Side-chain swaps in a minibinder against a STAS/SEC14 domain protein

The starting design is a helical minibinder of 78 residues, modelled with its first two helices lying against a bacterial STAS/SEC14 domain-containing protein. All structures and binding effects here are computed, not measured.

Target sequence: MRYNPKFKIWLDNNVLIAMVKGSWSQQDAEDFAQEFKAVVTPLLGDDWASVMLLDNWHLGVPGIEPVIKDLVRWKIARGLRYSAHVYWPSTVKEFQLDKMVQDVNSRFELQKFKQPQQAFDWLETHGFNTDNQQKLAVD

Starting design: MQTPDEVIEDLRDSVEDVLKDADKLSKYELIALIDYLRELNSFVKKKVEKDNGVKDEDFDKALDELMQKYIDRLEKLL

The binder's Q2, D10 and L11 follow the target from P89 to V92, while its D17 and V18 meet target S23, H58 and L59. On the second helix, binder Y36, E39, L40 and F43 surround target F95. Each candidate is made from and compared with the template, the best design so far.

With V18Y+L40I in place, predicted binding falls steeply. On the first helix, Y18 keeps valine's contact with target L59, reaches G60 and V61, and hydrogen bonds to the G60 backbone. I40 still touches target F95, but binder D10 loses target V92 and binder L33 loses target P62. The helices may be sitting less well, though neither swap can be blamed individually. Both are dropped.

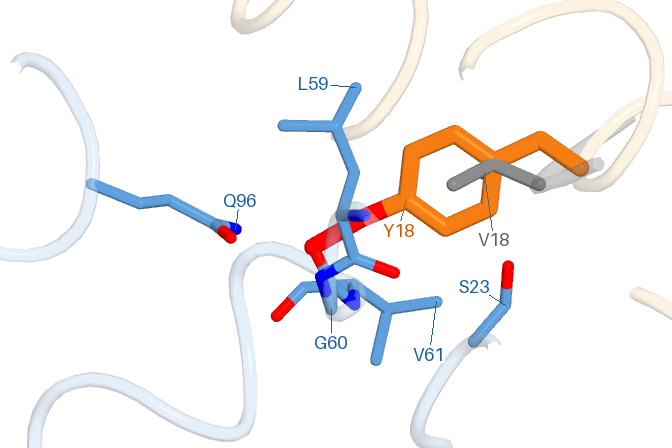
V18Y near target L59, G60 and V61, with the old side chain gray, the new one orange and target residues blue. Each close-up shows one of several predicted models, with close polar atoms joined by dashes; the text counts only contacts that most of the models share.

The E39Y variant's predicted affinity decreases. Glutamate on the second helix both leans on target F95 and forms a salt bridge with target K99, whereas tyrosine keeps only the F95 contact. In this setting the ring apparently offers too little in exchange, and E39 stays.

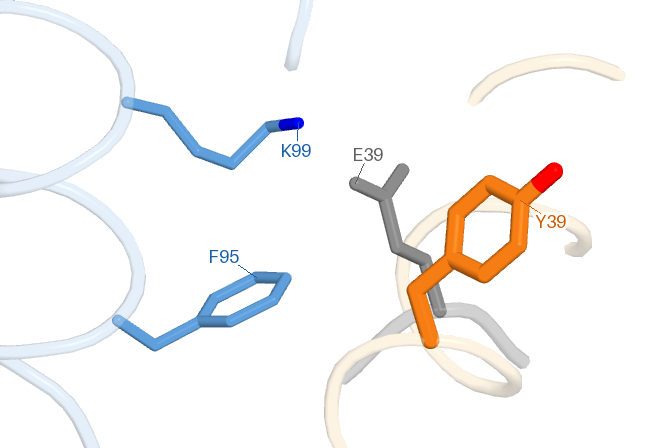
E39Y beside target F95 and K99.

With Y36R in place, the target is predicted to be engaged better than by the template. Tyrosine spreads across the middle of the site, hydrogen bonding to target E65 and Q96. Arginine lets go of target L59 and Q96, keeps P62, F95 and K99, and forms a salt bridge with E65. Binder A32 also gains target P62, while binder V18 loses L59. A long, flexible chain may fit here better than a rigid ring, even with its positive charge near target K99. Y36R enters the template.

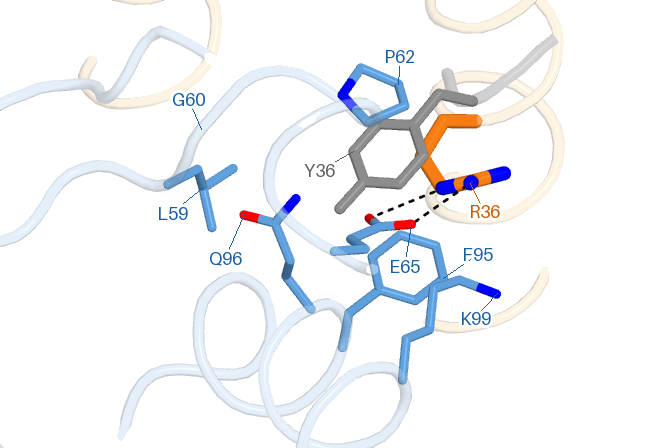
Y36R among target P62, E65, F95, Q96 and K99.

Calculations indicate that R73K is roughly neutral toward complex formation. Neither side chain on this third-helix position makes a lasting target contact, so little effect is expected, although binder V18 regains target L59. The template keeps R73.

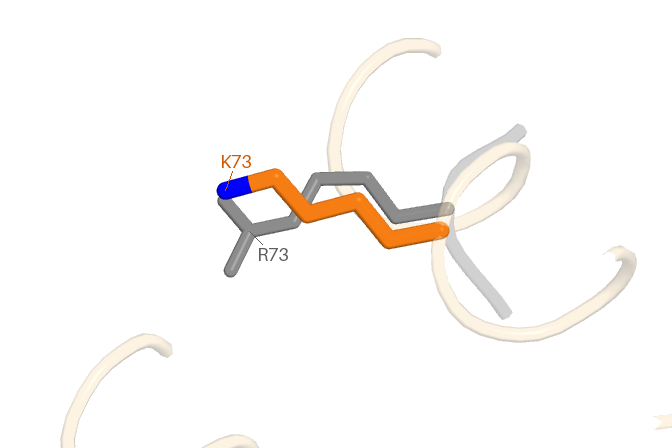
R73K, with no target residue close enough to draw.

With D17S in place, modelled binding stays about level. Aspartate on the first helix hydrogen bonds to target S23 and H58, while the shorter serine bonds only to S23. This residue's hold on H58 therefore seems dispensable, but without a gain D17 remains.

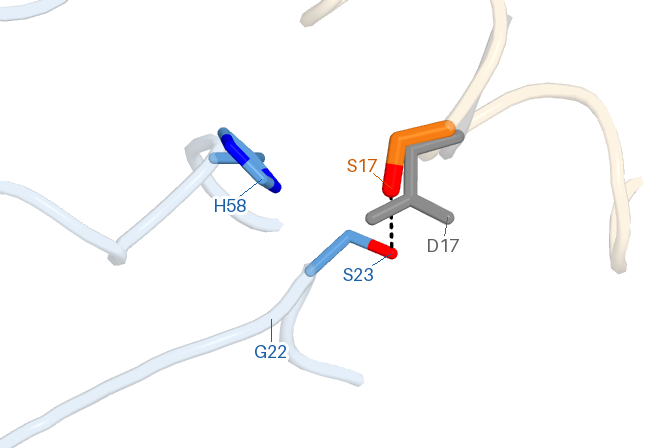
D17S near target G22, S23 and H58.

The D10E variant's computed affinity decreases. Glutamate preserves this first-helix position's charge, its hydrogen bond to target S90 and its contact with V92, and also rests against S90. These contacts do not explain the decline, though a longer chain may cost more to hold in place. D10 stays.

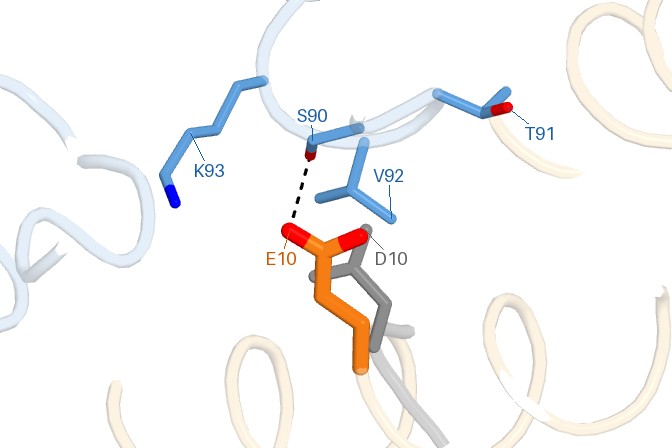
D10E beside target S90, T91, V92 and K93.

With S14L in place, the modelled binder engages the target better than the template does. Serine on the first helix touches target H58 and L59, and leucine extends that reach to V92 and K93. The larger side chain probably fills space between the target's loop and helix. Binder V18 and L40 gain target L59 and V92 respectively, while binder D10 loses V92 and D17 loses a bond to the target's S23 backbone. S14L joins Y36R in the template.

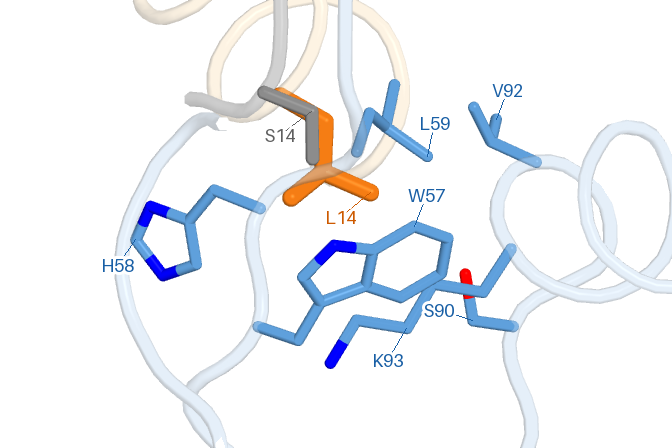
S14L among target H58, L59, V92 and K93.

Calculations indicate that L11V disfavors complex formation. Both side chains touch target V92, so the difference may lie in how snugly they fit. Valine is shorter, and its branching near the backbone generally suits a helix less well. L11 is retained.

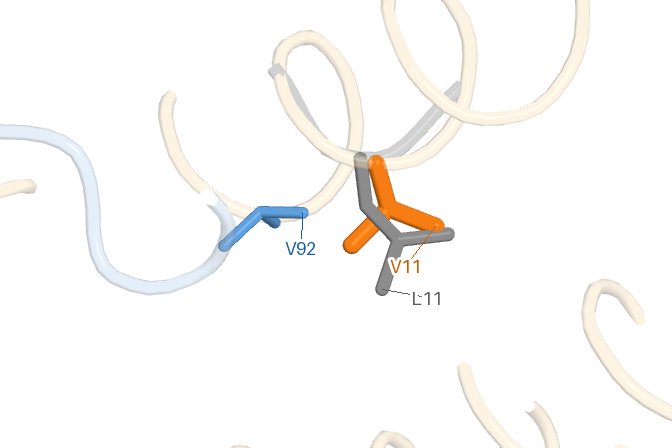
L11V against target V92.

With Q2Y+L11M in place, predicted binding falls sharply. In the binder's opening loop, glutamine hydrogen bonds to the target's P89 backbone and to both backbone and side chain of T91. Of those bonds, tyrosine keeps only the one to P89, while M11 still meets target V92. The cost could come from either swap or their combination, and neither is kept.

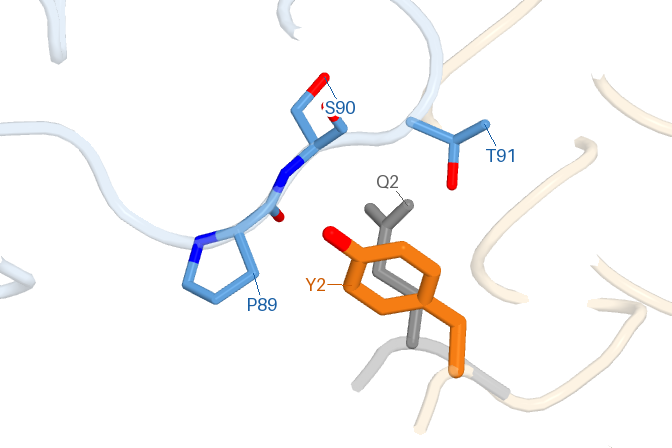
Q2Y beside target P89, S90 and T91.

The D10Q+R36Q variant's predicted affinity decreases greatly. Q10 still hydrogen bonds to target S90. Q36 keeps target P62 and F95, but leaves K99 and trades the E65 salt bridge for a hydrogen bond. Two charges vanish together, so this candidate alone cannot divide the blame. The template stands.

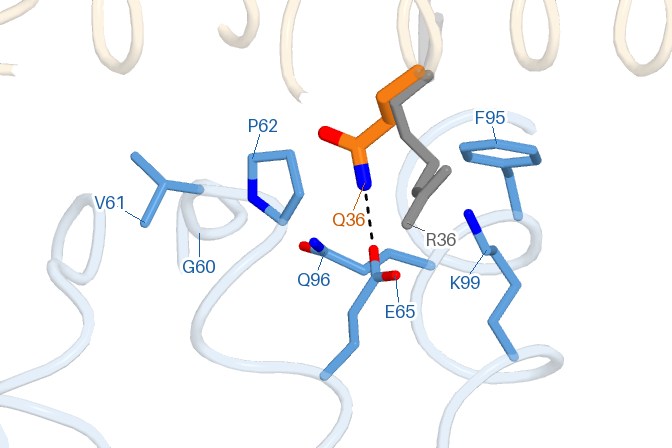
R36Q among target P62, E65, F95 and K99.

With D10Q alone, the target is predicted to be engaged worse than by the template. The hydrogen bond to target S90 survives and packing there increases, so aspartate's short reach may matter more than added contact. Because the preceding pair fares worse still, R36Q probably carries its own cost. D10 stays.

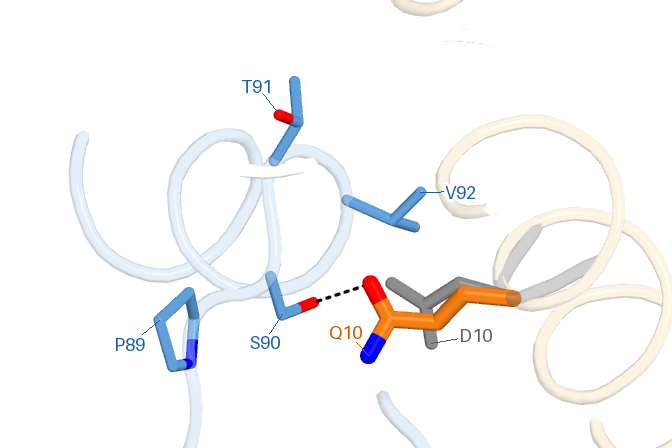
D10Q near target P89, S90, T91 and V92.

Calculations indicate that V44S is about neutral toward complex formation. Valine and serine both merely graze target T91 from the second helix, and binder V7 picks up a contact with that residue. Position 44 seems too peripheral to need a hydrophobic group. The template keeps valine.

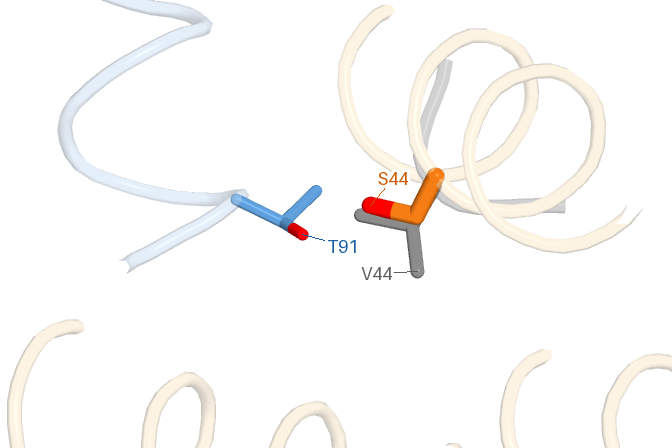
V44S near target T91.

With D10E placed in the template that now carries L14, computed binding falls steeply. Glutamate again keeps the hydrogen bond to target S90 and presses against it, leaving no obvious defect in the contacts. Both longer replacements, charged and neutral, point to a preference for aspartate's length, and D10 remains.

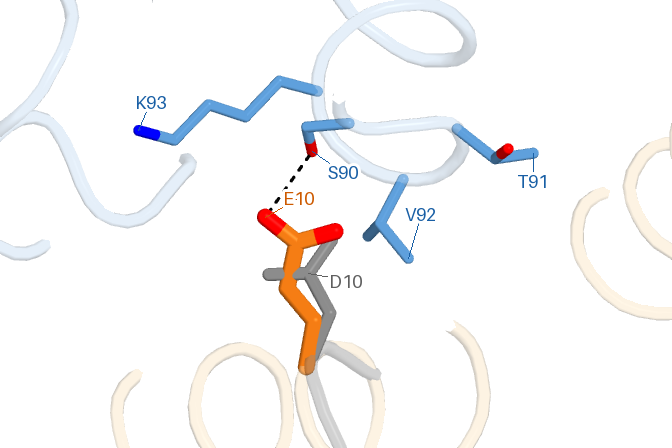
D10E with target S90, T91, V92 and K93.

The L14Q+R36M variant's predicted affinity increases. Q14 keeps leucine's contacts with target H58, V92 and K93, exchanges packing on L59 for a hydrogen bond to its backbone, and bonds to S90 too. M36 gives up the salt bridge to target E65, removes the like charge near K99, and lies against L59, P62 and F95. Binder V18 gains target G60 and V61, while binder D17 and L25 lose packing on target H58 and V61 respectively. Plausibly, the amide satisfies polar loop groups while methionine suits a nonpolar patch. Neither swap is isolated, and both enter the template.

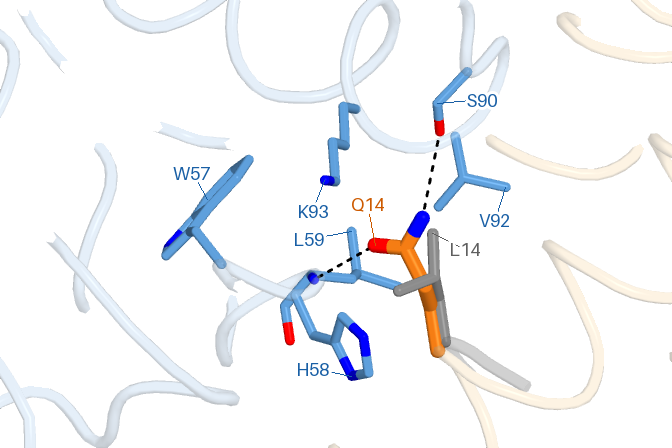
L14Q among target H58, L59, S90, V92 and K93.

With M1V+Q2Y in place, the target is predicted to be engaged about as well as by the template. V1 loses methionine's faint touch on target P89. Y2 loses glutamine's hydrogen bonds but rests on target P89 and T91 and bonds to E94, while binder F43 leaves T91. The new bond, absent in Q2Y+L11M, may compensate, or M11 may account for that earlier decline. Neither swap is adopted.

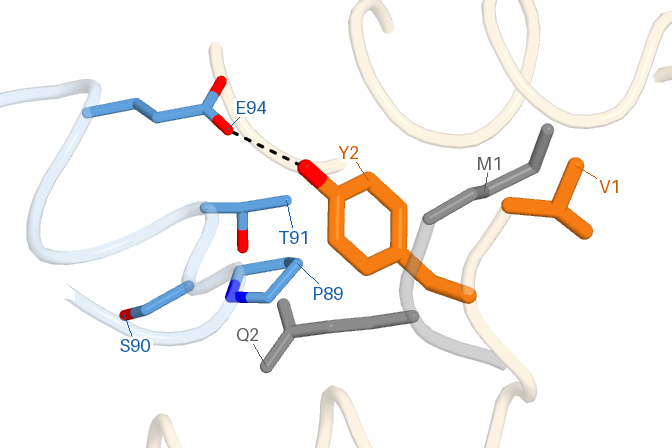
M1V+Q2Y near target P89, S90, T91 and E94.

Calculations indicate that E39W is roughly neutral toward complex formation. Tryptophan keeps target F95 and loses the K99 salt bridge, and binder contacts shuffle along the target loop from H58 to V61. Since tyrosine loses the same bridge and fares worse, the larger ring or the changed template may offset the loss here. E39 stays.

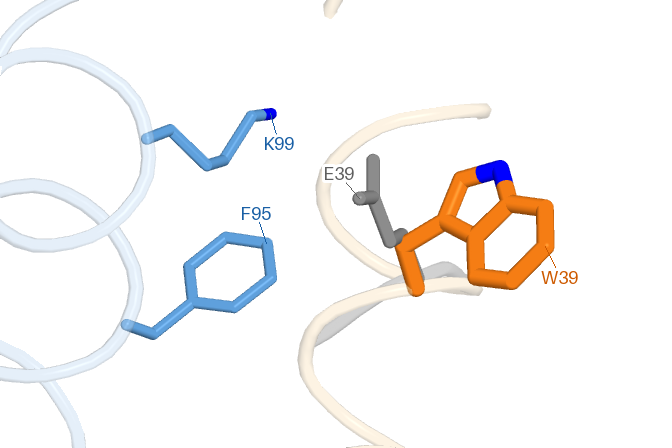
E39W beside target F95 and K99.

The best design carries S14Q+Y36M relative to the start. It is predicted to bind far better than the starting design, with a confidently modelled interface.

Final design: MQTPDEVIEDLRDQVEDVLKDADKLSKYELIALIDMLRELNSFVKKKVEKDNGVKDEDFDKALDELMQKYIDRLEKLL

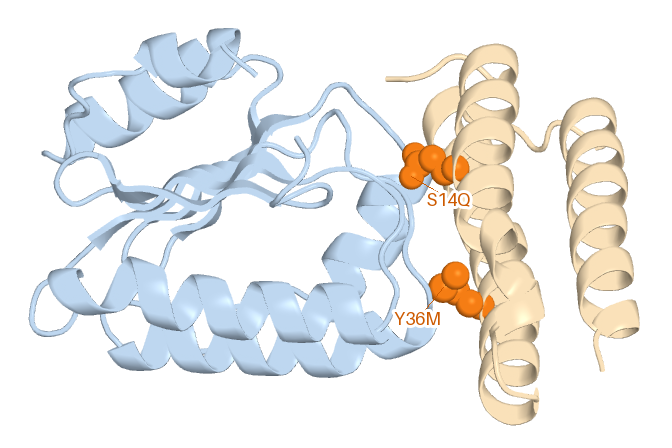
The whole final complex, with the target pale blue, the binder pale orange, and binder Q14 and M36 as orange spheres.

The predictions favor a binder that covers the target's nonpolar L59, P62, V92 and F95 while hydrogen bonding to the adjoining loops. Binder position 14 does best with a side chain long enough to span target H58 to K93, and position 36 with a flexible one lying across target P62 and F95. Glutamine at 14 with methionine at 36 is the favored pair. Around them, the predictions prefer a short aspartate at 10 for target S90 and leucine at 11 for target V92, with binder E39, L40 and F43 retained around target F95.

Binder positions 17, 44 and 73 tolerate the swaps tried. The predictions argue against lengthening position 10, valine at 11, tyrosine at 39 and probably glutamine at 36, as well as the pairs V18Y+L40I and Q2Y+L11M.